Scientist: The target is the bacterial UPF0102 protein EDM56_03900: MKGYSRSQLGQAGEDMAEAYLQEQGYEILARNFRTRHGEIDRIVRQGSTLVFVEVKTRRSLTHGTPTEAITVQKRQKLRQTALAYLQEHGGNGEILRFDVISILLQNAEPPKIEHLQNAF

The starting binder is a nanobody: EVQLVESGGGLVQPGGSLTLSCAASGSISRYHILAWYRQAPGKKRELVAGIYIGDYIDYADSVKGRFTISRDNAKNSVYLQMNSLRAEDTAVYYCAVSYHVTARNLHWGQGTLVTVSS

Predicted complex (target, then binder):
Amino acid sequence: MKGYSRSQLGQAGEDMAEAYLQEQGYEILARNFRTRHGEIDRIVRQGSTLVFVEVKTRRSLTHGTPTEAITVQKRQKLRQTALAYLQEHGGNGEILRFDVISILLQNAEPPKIEHLQNAF
Amino acid sequence: EVQLVESGGGLVQPGGSLTLSCAASGSISRYHILAWYRQAPGKKRELVAGIYIGDYIDYADSVKGRFTISRDNAKNSVYLQMNSLRAEDTAVYYCAVSYHVTARNLHWGQGTLVTVSS
């Protein structure tokens, strides 16, 4: 049986995270926003809050595998990319937030989603 | 409310094949979860196979390589192709769907009985 590539699982996880955000009432503003500084998986809005989202997808053979922290270098790249977005689209005094959505894919169980607000 | 009608169950010999169908009363294209569950006598209902948003498909270990889940959005239908059937596959099979990306608020069909016996 053919397994999923890392890229295929990453894309599925991003689709799951987006659907989750829409269910929670977020407005999707950008997908895979790229600059010379890096890439942000999703940029969303909730009211006056602009949220920059990193999606982490993991496959686990056991229940309860914890979400791994984002490295200092990754956080810096994400923040630089977020500033580039604001320069391109204009900041209006919005509250900025950086979130992680963790997607845990478990055998014979539905996917689990964890939304870590202000995670970095 | 969506209605789900399973069909295609029946009596089959070990090693045989069956195709289960689940016809939905409305469009299935908006569901984030399309799944088959089964429940054998005296056991808890268990996930057999699921199609999730992002083209992610998962199978219970006990059916991998033997069962295939698929969908046909034009016919508003979900299918379970079951090959190399074994006695332990005997169960009532249920179609389930959800608009949510998690498995909350699943909508269930009435079930179709599969009996694998010599």

Where do they meet?

Colleague: With each chain numbered sequentially, the binder's CDR2 lies against target helix residues Leu9, Asp15 and Met16, also reaching the target's Tyr4 and its loop around Ala108 and Pro110. CDR3 meets target Tyr20, Glu23, Pro110 and Ile113, and the framework adds contacts. All structures and binding effects here, however plausible, are computed rather than measured.

Scientist: Call the best design at each point the reference. How does the first trial, Gly54→Asp/Tyr59→Leu, compare with the start?

Colleague: It comes out far behind in the prediction. In CDR2, Gly54 only grazes target Ala12 and Asp15, and Tyr59 grazes target Asn107 and Ala108. The variant cannot be placed reliably. A carboxylate near target Asp15 could be crowded and repelled, but this pair doesn't separate the two changes.

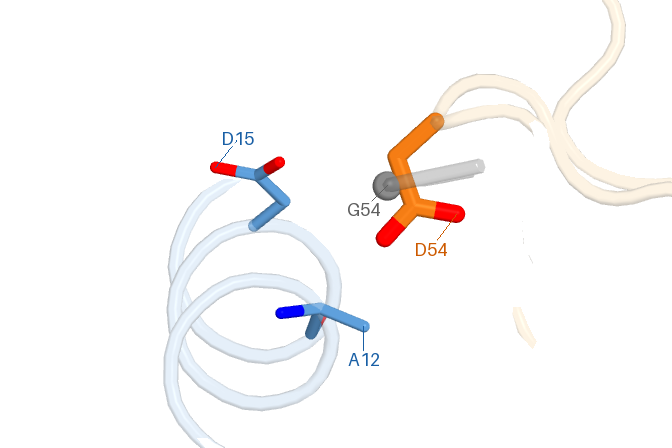
Gly54→Asp laid onto the earlier pose near target Ala12 and Asp15, with the old side chain gray, the new orange and target residues blue. The close-ups each come from a single predicted structure, whose polar contacts are dashed; only those that persist from model to model count as bonds in the text.

Scientist: What about His32→Ile in CDR1?

Colleague: That is expected to be a weaker binder. His32 lightly touches target Ala19 and Glu23, while isoleucine brushes only Ala19. Binder Thr102 also loses its packing on target Ile113. A polar side chain may be a better neighbour for the glutamate.

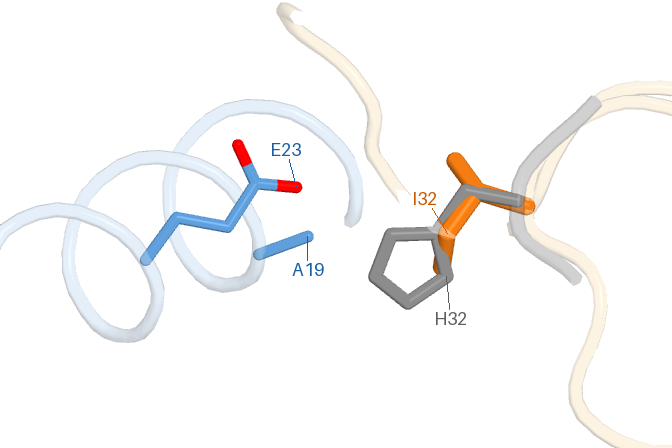
His32→Ile beside target Ala19 and Glu23.

Scientist: And Gly54→Tyr on its own?

Colleague: It falls far behind in the prediction, with no dependable binding arrangement. Glycine sits by target Ala12 and Asp15 without a side chain, so I infer that an aromatic ring has no room against that helix.

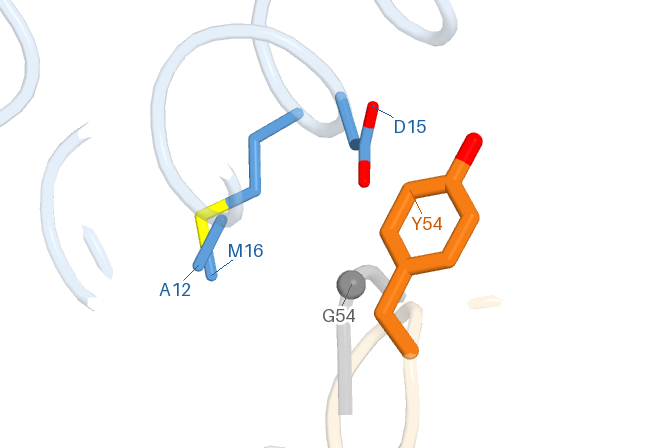
Gly54→Tyr with target Ala12, Asp15 and Met16.

Scientist: What does Ala103→Gly do in CDR3?

Colleague: It comes out ahead in the prediction and becomes the reference. Alanine rests against target Pro110, which glycine hardly touches. However, binder Ile33 now packs against that proline, and binder Tyr52 gains packing and a hydrogen bond to the backbone of target Ala108. Removing the methyl may let the target loop settle differently, although binder Asp61 loses its hydrogen bond to target Asn107.

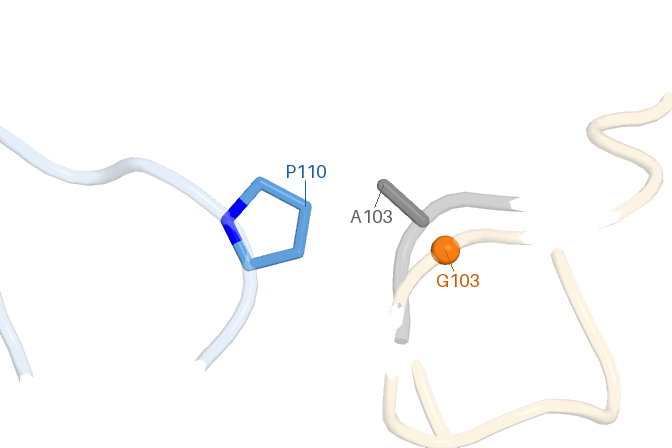
Ala103→Gly next to target Pro110.

Scientist: With Gly103 kept, how does Asp58→Ser fare in CDR2?

Colleague: The prediction puts it about level, so the reference stays. Aspartate hydrogen-bonds to the backbone of target Ala108, whereas serine merely brushes target Gln106. Binder Tyr52 loses its hold on target Ala108 too, but binder Asp61 regains its bond to target Asn107, which may compensate.

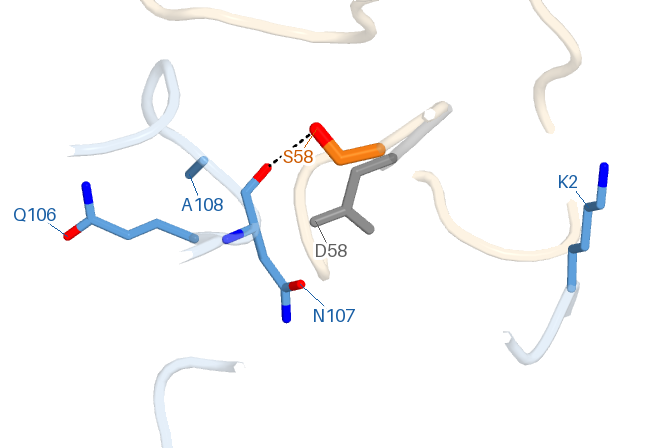
Asp58→Ser with target Lys2, Gln106, Asn107 and Ala108.

Scientist: What happens with Gly54→Ala?

Colleague: A much weaker binder is expected. The added methyl packs against target Ala12, which glycine only grazes, while binder Tyr52 and Asp58 lose packing on target Ala108. Together with the aspartate and tyrosine variants, this suggests that even a small side chain here pushes CDR2 out of place.

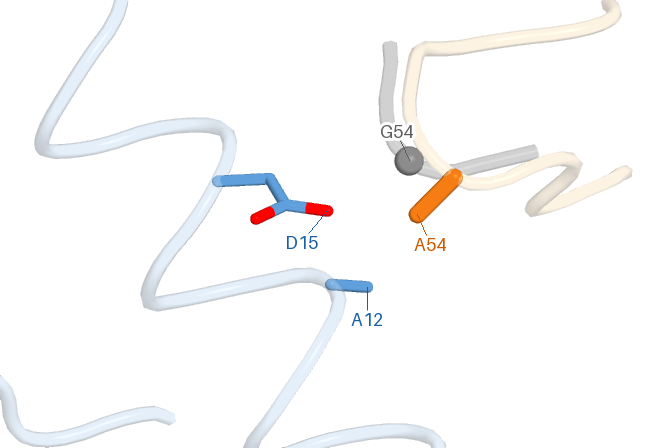
Gly54→Ala beside target Ala12 and Asp15.

Scientist: And the pair Asp55→Asn/Val101→Leu?

Colleague: It comes out behind in the prediction. In CDR2, position 55 loses its backbone hydrogen bond to target Tyr4. In CDR3, leucine keeps valine's contacts with target Met16 and Ile113 and adds Pro111, but gives up target Tyr20 and the backbone hydrogen bond to Glu23. The longer side chain may shift the loop, though either change could be responsible.

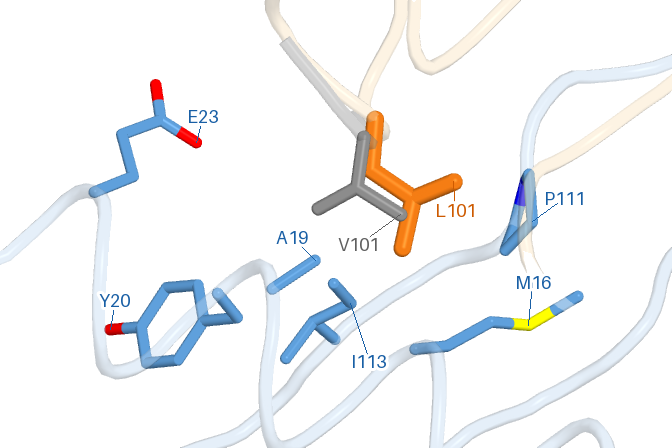
Val101→Leu among target Met16, Tyr20, Glu23, Pro111 and Ile113.

Scientist: How does Ile57→Leu/Asp58→Gly compare?

Colleague: This is expected to be a stronger binder, and both CDR2 changes enter the reference. Position 57 keeps its backbone hydrogen bond to target Tyr4, while glycine gives up aspartate's bond to target Ala108. Farther away, binder Ile53 gains packing on target Asp15, and binder Val101 trades target Tyr20 for packing on Ala19 and Glu23. The binder may sit better along the helix, but this trial alone cannot credit either change.

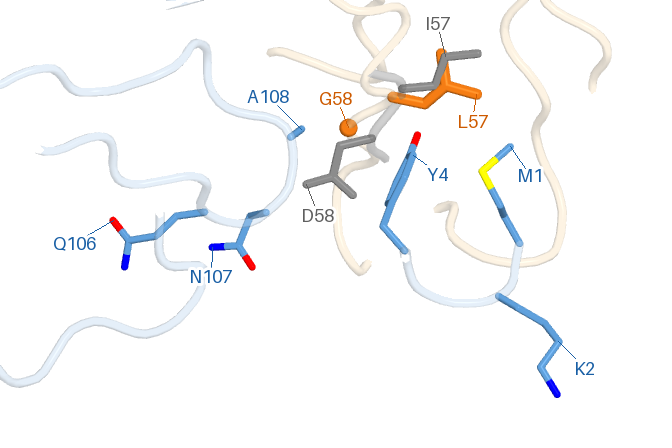
Ile57→Leu/Asp58→Gly with target Met1, Tyr4, Asn107 and Ala108.

Scientist: What if Gly58→Asp puts the aspartate back?

Colleague: Predicted binding is about the same, and Gly58 stays. Aspartate hydrogen-bonds to the backbone of target Ala108 and Glu109, while binder Tyr52 moves its bond from the former to the latter. Since this variant retains Leu57, the leucine seems the likelier source of the previous gain, although its contacts don't show why.

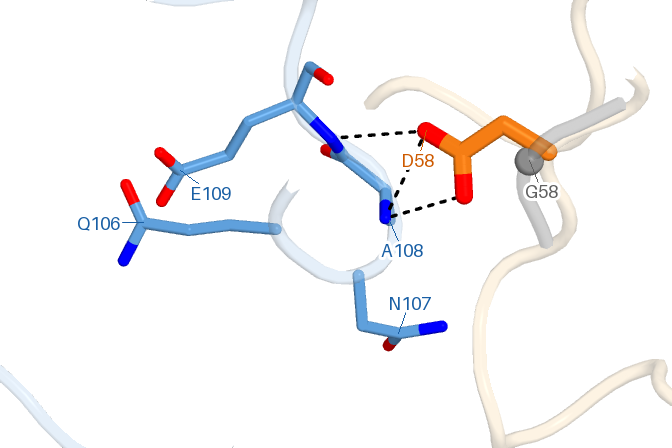
Gly58→Asp along target Gln106, Asn107, Ala108 and Glu109.

Scientist: What comes of Leu57→Phe/Arg104→Thr?

Colleague: It roughly ties with the reference in the prediction and isn't kept. Phenylalanine preserves the bond to target Tyr4, as one might expect of a bond made by the backbone. In CDR3, Arg104 only skims target Glu23 in the reference, so threonine's lack of steady contact probably costs little.

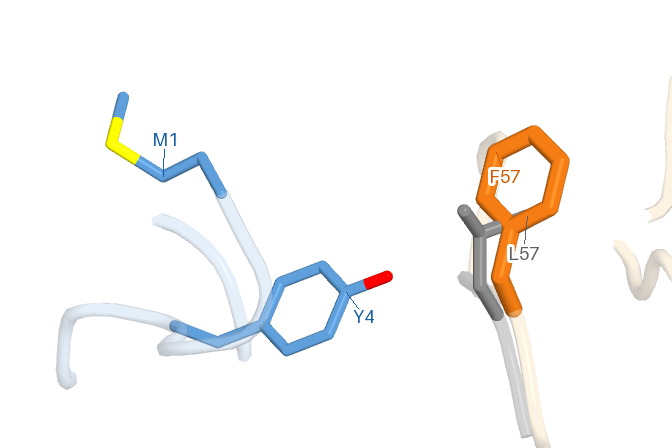
Leu57→Phe near target Met1 and Tyr4.

Scientist: And Gly58→Val?

Colleague: The prediction places it behind. Glycine grazes target Asn107 and Ala108, while valine finds no lasting contact. Binder Tyr52 loses its bond to target Ala108, but that also happens with aspartate at no apparent cost, so it is no sufficient explanation. Perhaps a branched, nonpolar residue suits this stretch of backbone poorly.

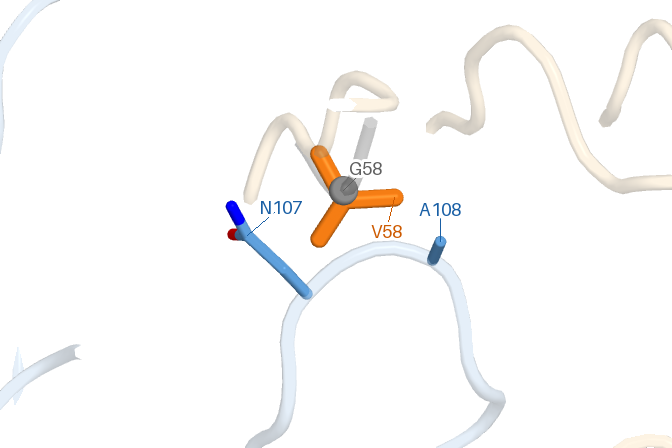
Gly58→Val beside target Asn107 and Ala108.

Scientist: How about His32→Lys/Leu57→Lys?

Colleague: Expected binding hardly moves, and neither change is carried forward. In this reference, His32 hydrogen-bonds to target Glu23; lysine only brushes that residue and Ala19, though its positive charge may offset the lost bond. Lys57 retains the backbone bond to target Tyr4.

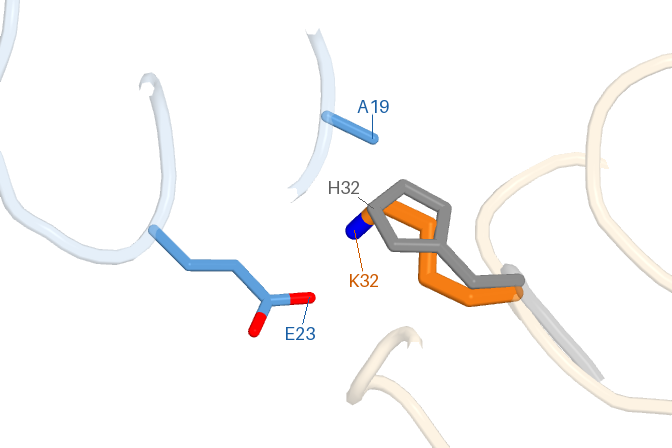
His32→Lys with target Ala19 and Glu23.

Scientist: What does Thr102→Trp do in CDR3?

Colleague: It comes out far behind in the prediction. Threonine rests on target Ile113 in a strand, whereas tryptophan lies against target Tyr20 and Glu23 on the helix. Neighbouring Val101 loses its packing on that glutamate, suggesting that the large ring competes for surface the binder already uses.

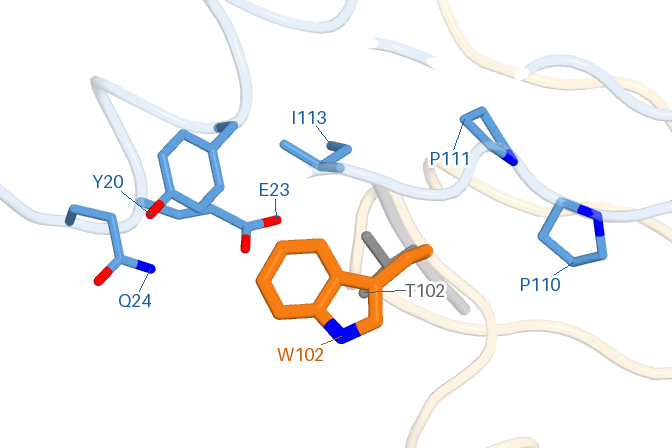
Thr102→Trp among target Tyr20, Glu23, Pro110 and Ile113.

Scientist: And Ile53→Val in CDR2?

Colleague: That comes out ahead in the prediction and is the new reference. Valine is one carbon smaller yet covers the same target residues, Asp15, Met16 and Ala19. Binder Val101 regains target Tyr20, and binder His32 gains packing on target Glu23 as binder His100 loses it. The smaller side chain may let the surrounding loops fit the helix more closely.

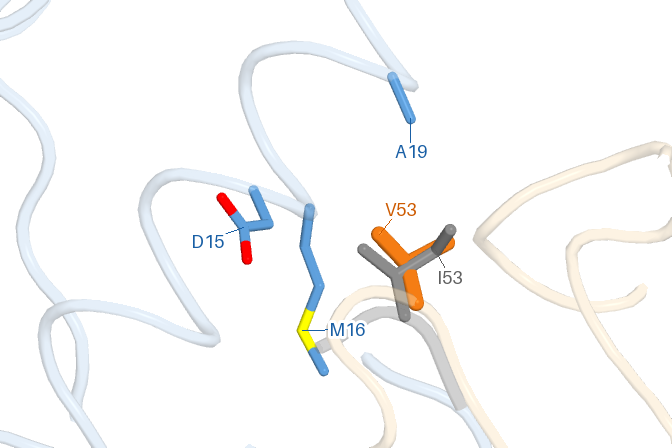
Ile53→Val against target Asp15, Met16 and Ala19.

Scientist: With Val53 in place, what about Tyr52→Pro?

Colleague: It is expected to be a far weaker binder. This CDR2 tyrosine lies along the target loop from Ala108 to Pro111 and hydrogen-bonds to its backbone. With proline, no trustworthy pose emerges. Proline removes both ring and hydroxyl and constrains the binder's backbone, any of which could matter.

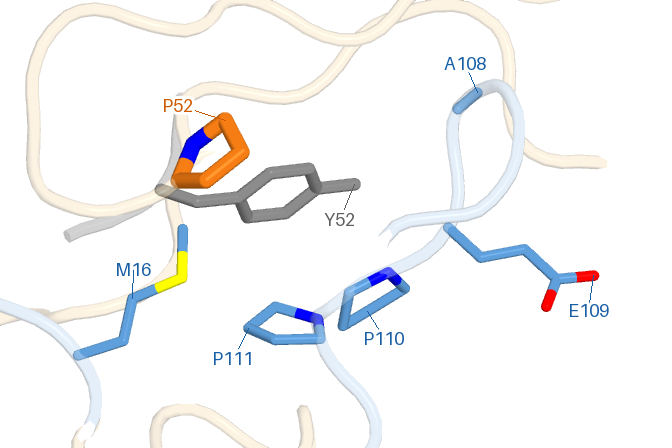
Tyr52→Pro laid onto the earlier pose, with target Met16 and Ala108 through Pro111.

Scientist: Where does Val53→Leu/Leu57→Glu land?

Colleague: Far behind the reference in the prediction. Leucine keeps target Asp15 and Met16 but loses Ala19. Glutamate retains the backbone bond to target Tyr4 and adds a salt bridge to target Lys2. Meanwhile, binder His32 and Val101 lose packing on target Glu23, and binder Thr102 leaves target Ile113. The new charge pair apparently cannot make up for this, though the blame can't be divided between the changes.

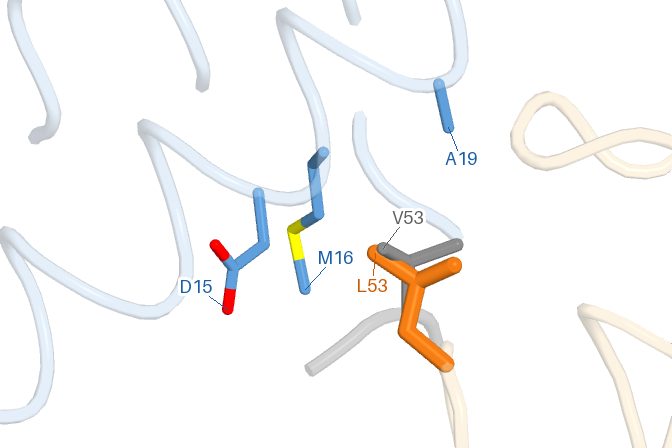
Val53→Leu with target Asp15, Met16 and Ala19.

Scientist: What does His32→Lys do alone?

Colleague: It finishes about level in the prediction, so histidine remains. Lysine exchanges the hydrogen bond and packing with target Glu23 for packing on target Ala19. That particular bond therefore looks dispensable, while the isoleucine result still hints at a preference for polar residues.

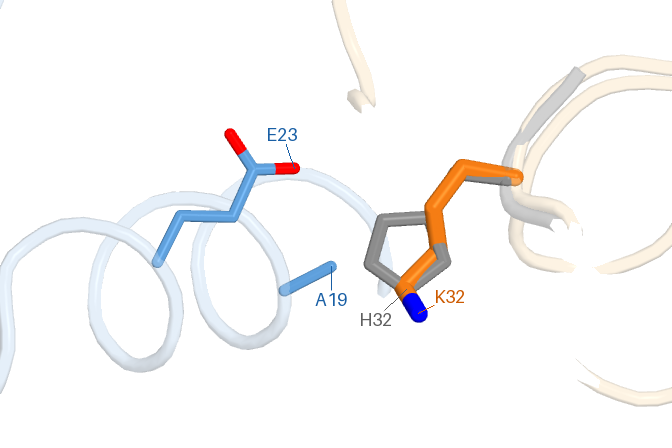
His32→Lys near target Ala19 and Glu23.

Scientist: And Gly58→Ser?

Colleague: It is expected to bind about as well, leaving the reference unchanged. Like glycine, serine only skims the target loop, here from Gln106 to Glu109. Binder Tyr52 again switches its hydrogen bond from target Ala108 to Glu109, so this region seems to accept more than one arrangement.

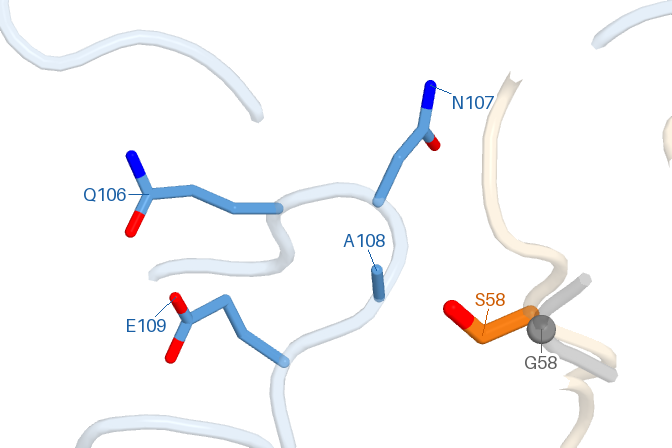
Gly58→Ser along target Gln106 through Glu109.

Scientist: How does Tyr56→His fare in CDR2?

Colleague: A weaker binder is expected. Tyrosine nestles among target Tyr4, Ala12, Met16 and Leu105 and hydrogen-bonds to target Arg59. Histidine gains a hydrogen bond to target Tyr4 but loses the Ala12 and Arg59 contacts, and binder Leu57 loses its backbone bond. The smaller, more polar ring probably fills this largely hydrophobic patch less well.

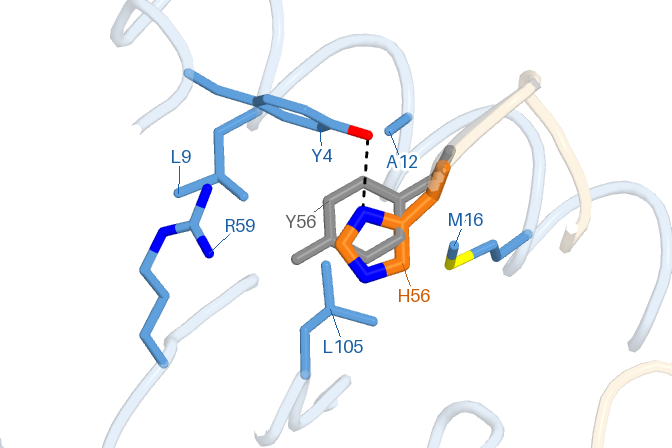
Tyr56→His among target Tyr4, Ala12, Met16, Arg59 and Leu105.

Scientist: Which design ranks highest overall?

Colleague: The one carrying Ile53→Val/Ile57→Leu/Asp58→Gly/Ala103→Gly, which comes out far ahead of the start in the prediction and has a confidently modelled interface: EVQLVESGGGLVQPGGSLTLSCAASGSISRYHILAWYRQAPGKKRELVAGIYVGDYLGYADSVKGRFTISRDNAKNSVYLQMNSLRAEDTAVYYCAVSYHVTGRNLHWGQGTLVTVSS

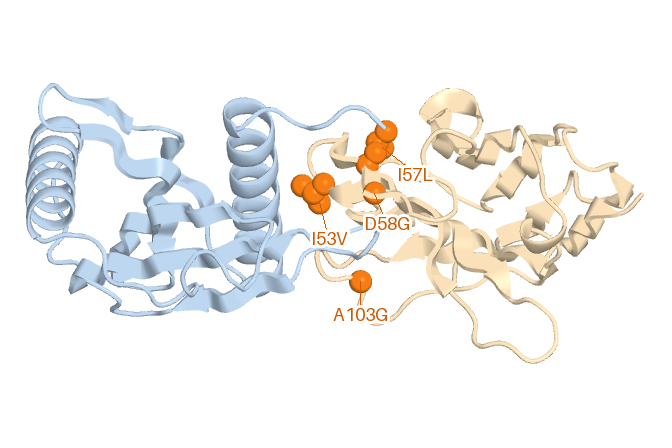
The whole final complex, with the target pale blue, the binder pale orange and side chains that differ from the start as orange spheres.

Scientist: So what does this target want from a binder?

Colleague: The predictions favor two CDR2 tyrosines: Tyr52 along the target's Ala108 to Pro111 loop, and Tyr56 among target Tyr4, Met16 and Leu105. They also favor compact residues, with binder Val53 and Val101 against the helix, binder Thr102 on target Ile113, and glycine at binder positions 54 and 103.

Other binder positions allow more choice. Position 32 takes histidine or lysine near target Glu23, and 58 takes glycine, serine or aspartate. Position 57 bonds through its backbone, with leucine apparently preferable to isoleucine, and phenylalanine or lysine tolerated in paired changes.

The predictions argue most strongly against a side chain at 54, proline at 52, tryptophan at 102 and the Leu53/Glu57 pair. They also disfavor isoleucine at 32, histidine at 56, valine at 58 and the Asn55/Leu101 pair. On this surface, a new contact seems worth little if it disturbs the fit of the neighbouring residues.